# Ranking minibinder variants against a Myxococcaceae HEAT repeat protein

The target was a HEAT repeat protein from Myxococcaceae, or possibly a single domain of it. Its binding site lay across several helices and their adjoining loops, mixing hydrophobic side chains with small residues and arginines.

Target sequence: MLCAVLLASSGGLARMHTTPTSEPPITTGAPSPGSDVQAQVLALLEDPRNAASPEAEWKRLGPAAVPVLSELVMNPSAPPYRRTRAVSSLALVDPTGAAMPLQKVLEDAKAPAEVRASAAGALGLCLGLDAIPTLISRLEDRESEVREAVAVALGRLGGKEARQALEDRLPLEERALVREALQRGLTLVEP

Starting minibinder, 93 residues long: MTKKEIKEELEEVVDELEEMFSYLDSLPEIDNETLKEFGSESPKPFYFYSEQLYGLLTMAEMKGFKKLEKQIKRVTKIMRRVEIRAFKQIRKN

Predicted structure:
Amino acid sequence: MLCAVLLASSGGLARMHTTPTSEPPITTGAPSPGSDVQAQVLALLEDPRNAASPEAEWKRLGPAAVPVLSELVMNPSAPPYRRTRAVSSLALVDPTGAAMPLQKVLEDAKAPAEVRASAAGALGLCLGLDAIPTLISRLEDRESEVREAVAVALGRLGGKEARQALEDRLPLEERALVREALQRGLTLVEP
Amino acid sequence: MTKKEIKEELEEVVDELEEMFSYLDSLPEIDNETLKEFGSESPKPFYFYSEQLYGLLTMAEMKGFKKLEKQIKRVTKIMRRVEIRAFKQIRKN
Repeated sequence: MLCAVLLASSGGLARMHTTPTSEPPITTGAPSPGSDVQAQVLALLEDPRNAASPEAEWKRLGPAAVPVLSELVMNPSAPPYRRTRAVSSLALVDPTGAAMPLQKVLEDAKAPAEVRASAAGALGLCLGLDAIPTLISRLEDRESEVREAVAVALGRLGGKEARQALEDRLPLEERALVREALQRGLTLVEP
Repeated sequence: MTKKEIKEELEEVVDELEEMFSYLDSLPEIDNETLKEFGSESPKPFYFYSEQLYGLLTMAEMKGFKKLEKQIKRVTKIMRRVEIRAFKQIRKN
């Protein structure tokens, strides 16, 4: 019931789409498709409501949003917060195509910790169990924030390899918050 | 984001988490097929809730909204409890 209620809430808003959508969700007088898509992606990433109901807006833009999001994910000149929102949005819109840019960012030592941390969780969503070898290798990342995110991502994926990696890392980890994240990951993997 | 916008988004997350928690807590036992439907057709993976809460916390910290920082941290703890409850149901089987 709860899942159906939450999905129906999103679907219920879809029934309201027969009414003209209020201004902020729909760009007024949208220009030509190329420049319009880039502007609309940026607007969605800055929209405070993005976290509340992002799927309908991304669906409306369609696959044209993907190259814009992918470029933002890999763009070192973009603000880190925009990159993290592009990471999660790309994973939502194109989970298959997201794997390559997400793995590249996660393995890029020059990328900000918060972007790498976001990419760790997104990679798990996109690749499922196939993400485990990459995630295990990042349990040794220099940034504690990344190690925390990787621990939780492994816990969400589960399985013998994820459990073993979390168990092996826990005694080596000196940062209290990372140890807490490893313990949460172990809690998530356990039956 | 303005203080009002951060608060409104946080309240929506709280509503979704409270509904999930109440639903999960009210069930004496969930079979594997129901759990698969929950995961495959649920509103969104917990990764997205954690990213959303992190973004809100970052914004509140940048703007010095101390009361909202504290509230967002509390909601994050709730999200982690809901996640653990959900995964225990999923992995019981």

Every structure and binding outcome described here was predicted by computer rather than measured.

In the starting design, the binder's helix 3 placed Y47, F48 and E51 against a target patch that included S88, S118 and L125. Its helix 4 laid E83, I84, F87 and R91 along the region around target R156 and L188. Each mutant was made from the running best, initially this design, and compared with it.

## E19→I, P43→M and R91→W

Together, E19→I, P43→M and R91→W were predicted to be very harmful. Binder R91 had hydrogen-bonded to the target backbone at G155, R156, L157 and L188, binder P43 had touched target L6, and binder E19 had no steady partner. The mutant could not be placed reliably. Tryptophan probably could not reproduce arginine's bonds, although the other substitutions may have contributed.

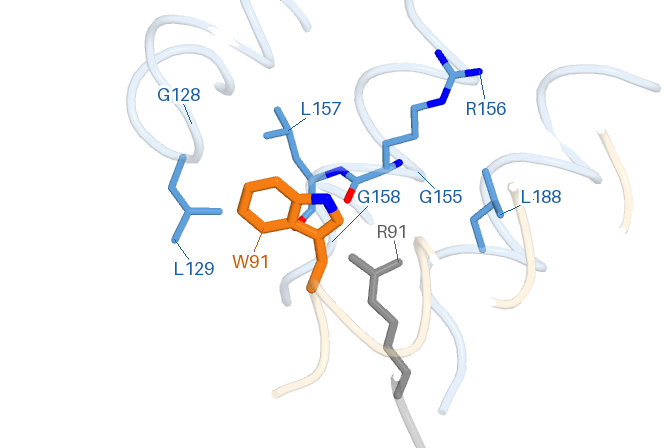
Binder R91→W near target G155, R156, L157 and L188, with the old side chain in gray, the new one in orange and target residues in blue. Each close-up shows one of several predicted models, with close polar atoms joined by dashes; the description keeps to bonds found in a majority of the models.

## E51→D

The E51→D mutant scored far below the running best. On binder helix 3, E51 had rested against target S118 and hydrogen-bonded to it, but with aspartate no dependable complex emerged. Aspartate keeps the charge and is one carbon shorter, suggesting that reach mattered.

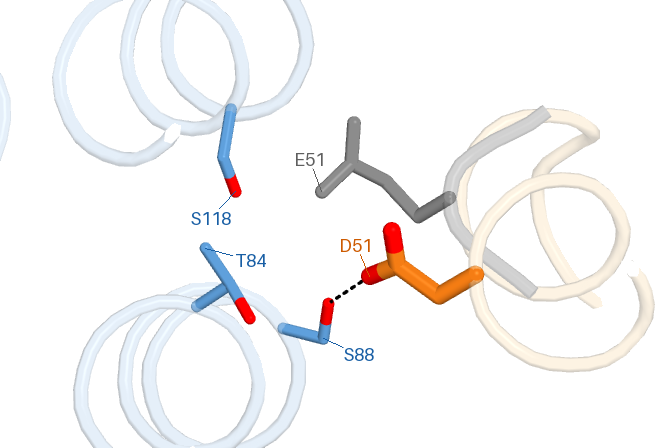
Binder E51→D beside target T84, S88 and S118.

## M20→R, Y23→H and E83→D

Predicted affinity was much lower with M20→R, Y23→H and E83→D. The binder adopted a different pose, in which D83 kept the salt bridge to target R156 but lost glutamate's packing against target L188. Neither helix 1 position made steady contact before or after, though indirect effects remained possible.

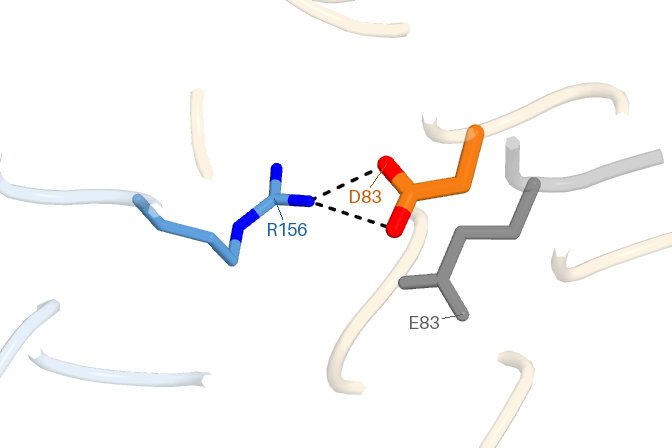
Binder E83→D with target R156.

## P43→R, F48→Y and E83→K

The mutant carrying P43→R, F48→Y and E83→K was expected to be a far weaker binder, and its position on the target was uncertain. Binder F48 had nestled against target S88, L92 and L125, a largely nonpolar spot that might not welcome a hydroxyl. Lysine at binder position 83 also reversed the charge that had paired with target R156. Either could have hurt, as could losing the proline.

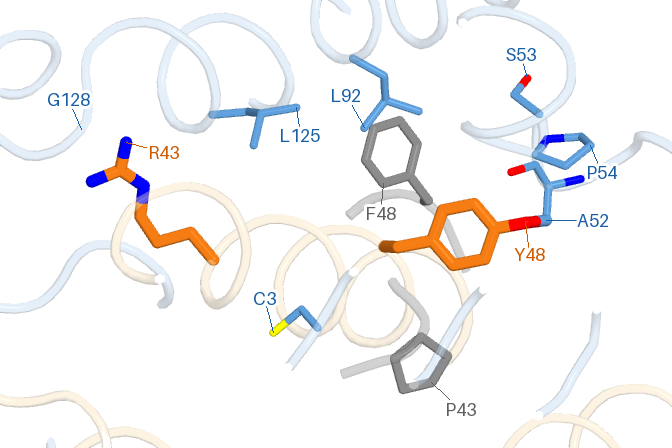
Binder F48→Y and P43→R among target C3, A52, L92 and L125.

## E83→D

On its own, E83→D was predicted to be severely harmful, leaving no trustworthy bound arrangement. Glutamate's extra carbon probably let this helix 4 residue pair with target R156 while lying against target L188. Negative charge alone did not appear sufficient.

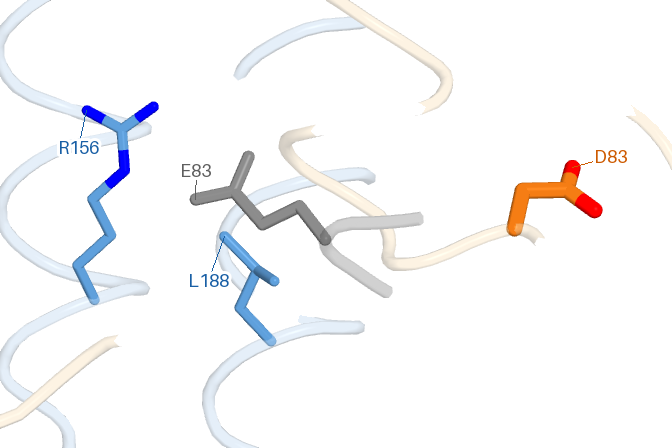
Binder E83→D next to target R156 and L188.

## E16→W, E19→D and M20→F

With E16→W, E19→D and M20→F, the design scored below the running best. None of these helix 1 positions touched the target consistently in either version. The binder shifted, with its K44 replacing its P45 against target L125, but the contacts offered no clear explanation for the decline.

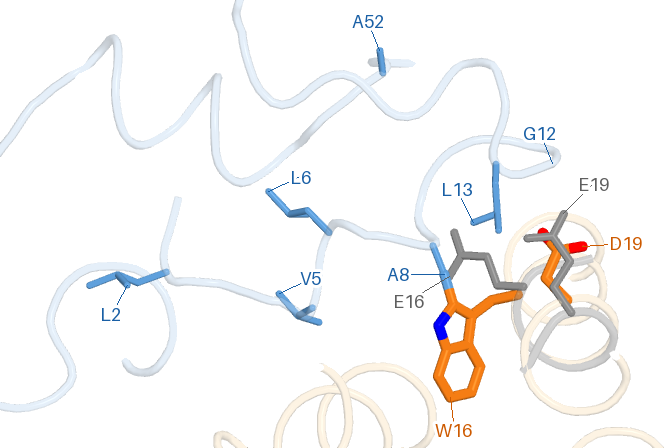
Binder E16→W and E19→D with target L2, V5, L6 and L13.

## Y47→E, M59→I and R91→L

Combining Y47→E, M59→I and R91→L made predicted affinity far lower. Binder Y47 had covered target S88, G121, A122 and L125 and hydrogen-bonded to target S118, while binder M59 had no regular contact. The mutant found no convincing fit. Trading the ring for a charge was a plausible cause, but so was removing the binder's R91.

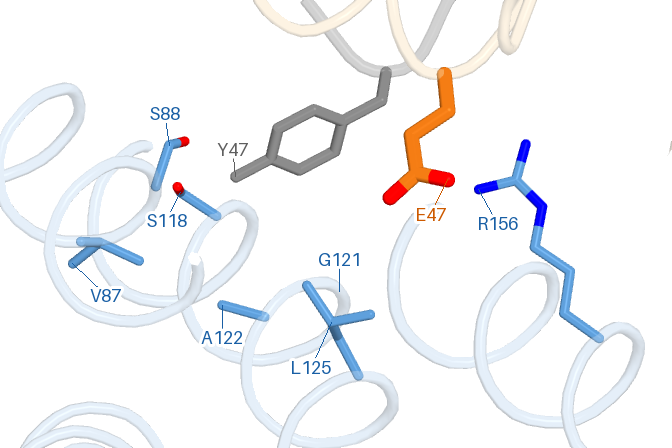
Binder Y47→E facing target S118, G121, A122 and L125.

## I84→R

I84→R was expected to give a much weaker binder. The helix 4 isoleucine had leaned on target T187, and its replacement left the binding mode unresolved. A long, positive side chain may have been hard to accommodate near target R184.

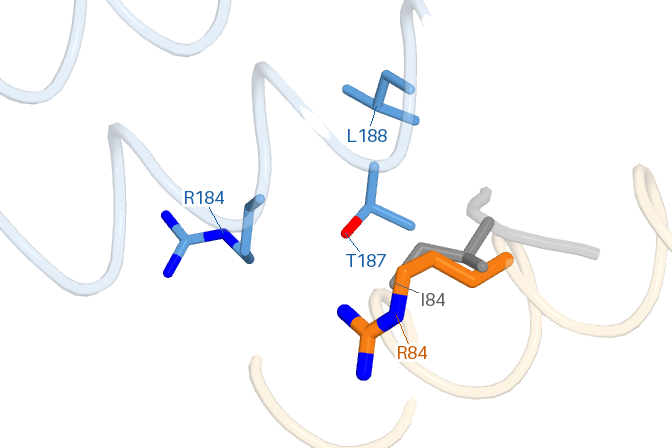
Binder I84→R alongside target R184, T187 and L188.

## E16→F, R80→Q and R91→L

The combination of E16→F, R80→Q and R91→L was predicted to be harmful. In a shifted pose, binder F16 reached target H17, and binder Q80 stayed against target R184 without arginine's like charge. However, binder L91 only grazed target L188, E190 and P191, and binder Y47 lost a hydrogen bond to target S118. The missing bonds, including those made by R91, may have outweighed any gains.

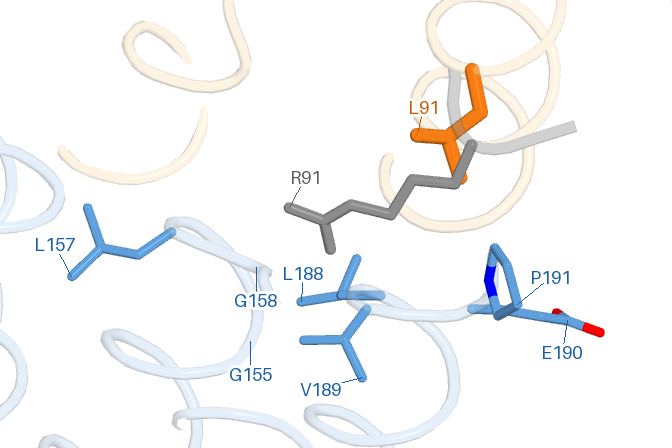
Binder R91→L near target L188, E190 and P191.

## R91→L

R91→L alone scored far below the running best, and the binder had no credible placement. Leucine's side chain cannot donate hydrogen bonds, which supported the idea that arginine anchored helix 4 to the target backbone. The accompanying substitutions in the previous mutant had apparently cushioned this loss.

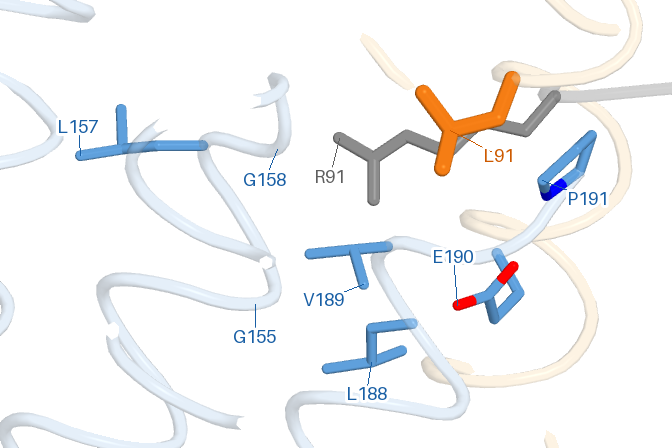
Binder R91→L with target G155, L157, L188 and V189.

## E83→L

Predicted affinity was sharply lower after E83→L, with no well-defined complex. Leucine might still have suited target L188, but it could not form a salt bridge with target R156. Together with the aspartate result, this suggested a need for both charge and length.

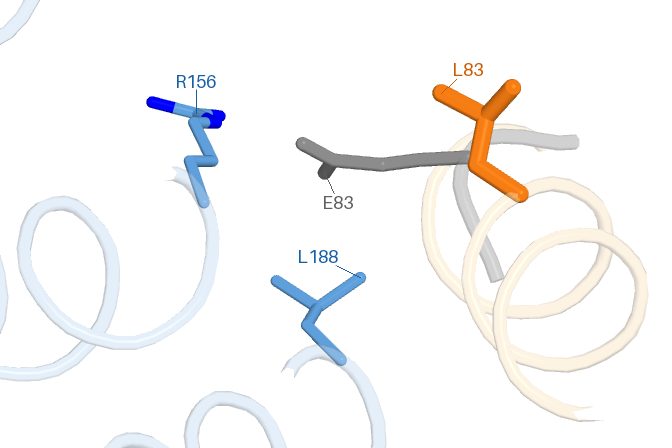
Binder E83→L beside target R156 and L188.

## F48→N, Y54→K and F87→I

The F48→N, Y54→K and F87→I mutant was expected to be a weaker binder. Its pose moved, N48 merely brushed target A52, L92 and L125, and binder K54 lacked tyrosine's hydrogen bond to target E145. Binder I87 still met target R156 and L188. Poorer hydrophobic packing at position 48 was a reasonable suspect, although that change was not isolated.

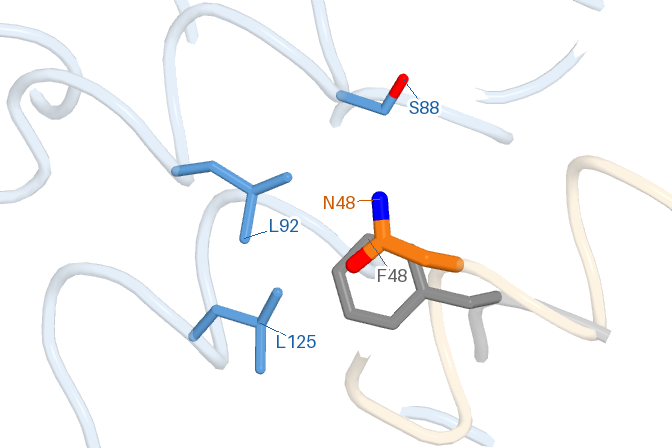
Binder F48→N opposite target S88, L92 and L125.

## E51→Q

E51→Q was predicted to be strongly harmful, and the binder's location became unclear. Glutamine has about the reach of glutamate and could in principle still hydrogen-bond to target S118. The missing charge may therefore have mattered, though the original contacts did not show why.

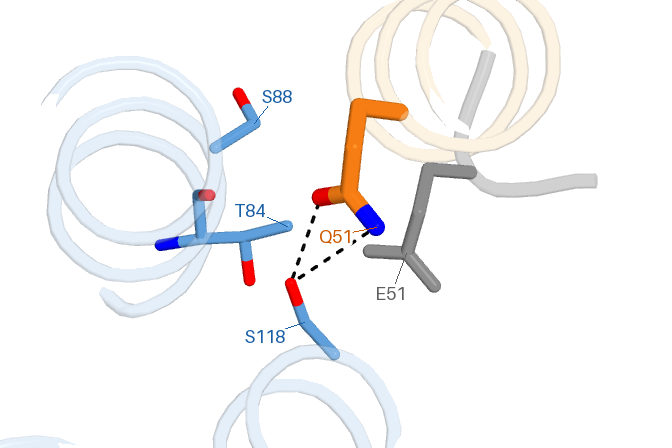
Binder E51→Q near target T84, S88 and S118.

## S42→D

The S42→D mutant scored far above the starting design and became the running best. The binder's loop serine had no steady contact, and aspartate sat near the similarly charged target E55, which did not explain the gain.

The benefit may instead have come from the accompanying shift in pose. Binder L10 met target P48, binder E12 formed a salt bridge with target R49, and binder E51 settled against target S88. Binder R91 gave up its bond to the backbone of target L157.

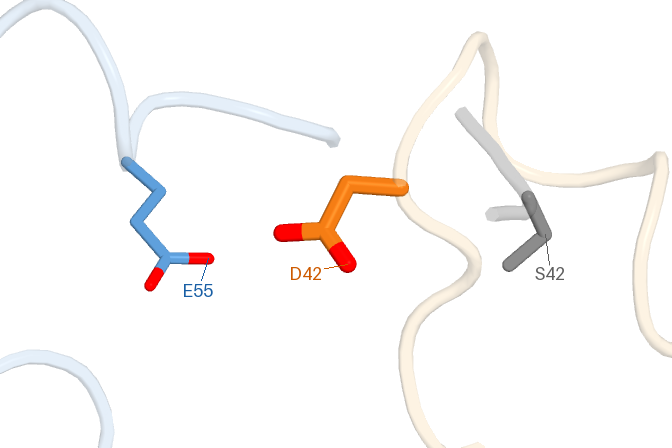
Binder S42→D with target E55.

## E9→R

Added to the design carrying D42, E9→R made predicted affinity much lower. Binder E9, on helix 1, had lain against target P48, whereas the mutant could not be positioned with confidence. Arginine's bulk, or repulsion from target R49, may have disturbed this part of the interface.

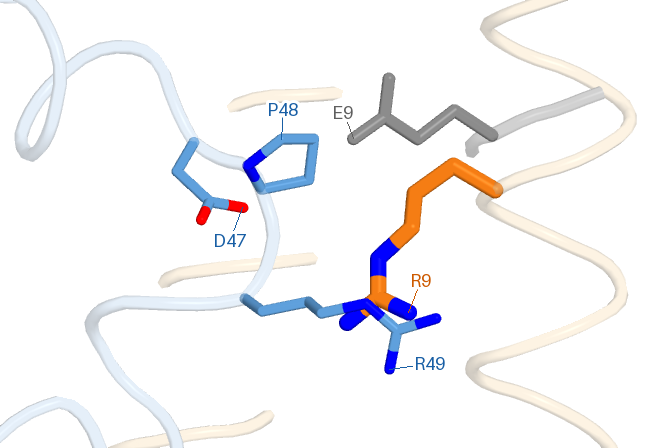
Binder E9→R next to target D47, P48 and R49.

## S40→L, Y54→K and G55→F

Together, S40→L, Y54→K and G55→F were predicted to be helpful, and they joined D42 in the running best. Where glycine on binder helix 3 had made no lasting contact, F55 packed against target E46, P48, Y81 and R85. The pose adjusted, bringing binder V13 onto target P48 and binder M59 onto target Y81, while binder S50 lost a hydrogen bond to target R156.

Binder L40 had no steady partner, and K54 only skimmed target S118. The added ring was thus the likeliest contributor, but it was never tested alone.

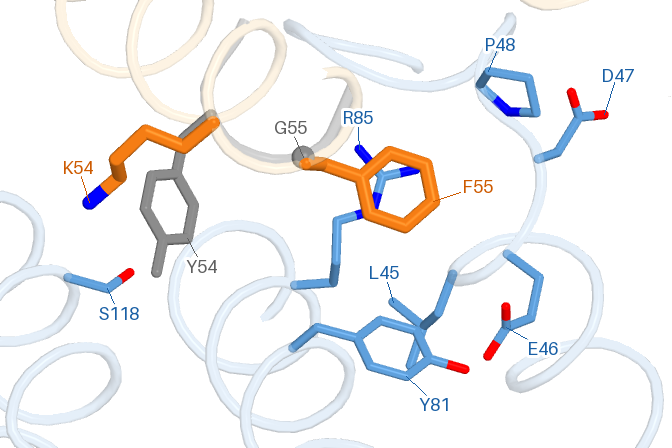
Binder G55→F and Y54→K among target E46, P48, Y81, R85 and S118.

## V13→I, E51→Q and A86→F

The mutant with V13→I, E51→Q and A86→F scored below the new running best. Binder I13 lost valine's contacts with target P48 and R49, and binder F86 found no partner. As the pose shifted, binder L10 left target P48 and binder F55 left target E46. Here, binder Q51 preserved glutamate's contacts, including the hydrogen bond to target S118. Looser helix 1 packing or the missing charge could have been responsible.

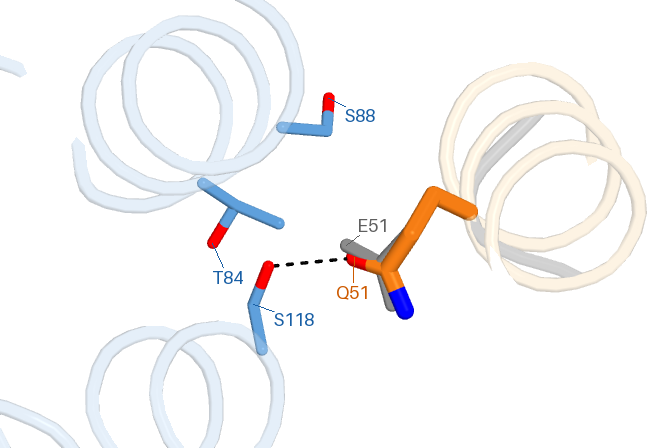
Binder E51→Q alongside target T84, S88 and S118.

## F38→Y, Y47→F and R80→Q

F38→Y, Y47→F and R80→Q were predicted to be harmless as a set, scoring about level with the running best, and were not carried forward. Despite a shifted pose, binder F47 retained tyrosine's packing without its hydrogen bonds to target S118. Binder Q80 still touched target R184, and binder position 38 had no steady contact either way. The ring at position 47 seemed more important than its hydroxyl, unless opposing effects had cancelled.

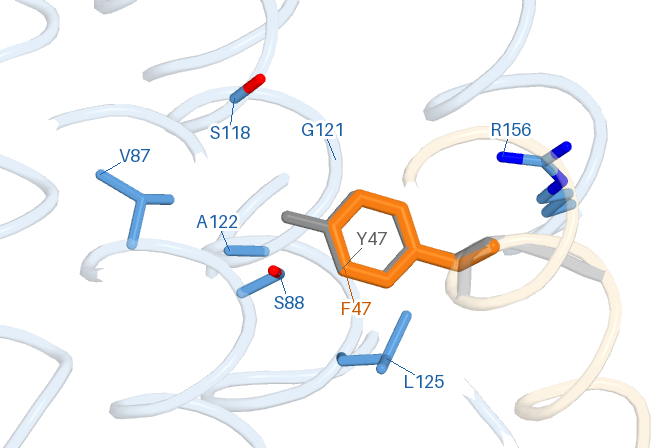
Binder Y47→F facing target S88, S118, G121, A122 and L125.

## The design with S40→L, S42→D, Y54→K and G55→F

The best design overall carried S40→L, S42→D, Y54→K and G55→F. It scored far above the start, and its interface was predicted with confidence.

Final sequence: MTKKEIKEELEEVVDELEEMFSYLDSLPEIDNETLKEFGLEDPKPFYFYSEQLKFLLTMAEMKGFKKLEKQIKRVTKIMRRVEIRAFKQIRKN

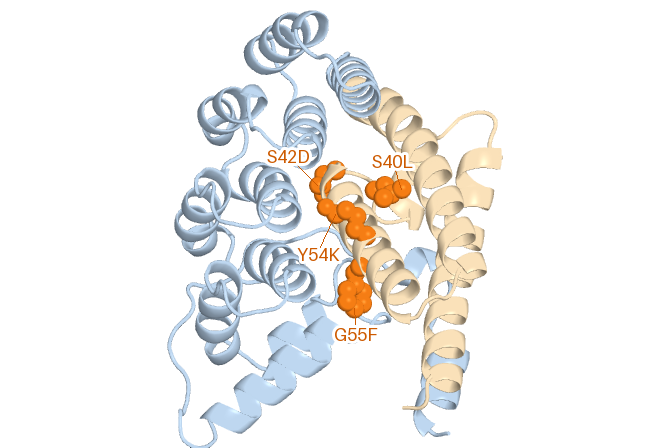
The whole final complex, with the target in pale blue, the binder in pale orange and side chains that differ from the start as orange spheres.

## What this target wanted from a binder

On binder helix 3, the predictions favored aromatic rings: Y47 over target G121 and A122, F48 against target L92 and L125, and probably F55 against target P48 and Y81. The evidence for each came from combined substitutions, in which phenylalanine also appeared acceptable at position 47. Single substitutions supported glutamate at binder position 51, facing target S118, over either aspartate or glutamine.

On binder helix 4, they favored glutamate at 83 to span target R156 and L188, isoleucine over arginine at 84, and arginine at 91 to bond with the target backbone. Elsewhere, aspartate was preferred at binder loop position 42, perhaps through its effect on the pose, and the best design rested E9, L10 and V13 against target P48.

The changes to avoid, by these predictions, were shortening or neutralizing binder E51 and E83, putting arginine at binder positions 9 or 84, and exchanging binder R91 for a hydrophobic side chain.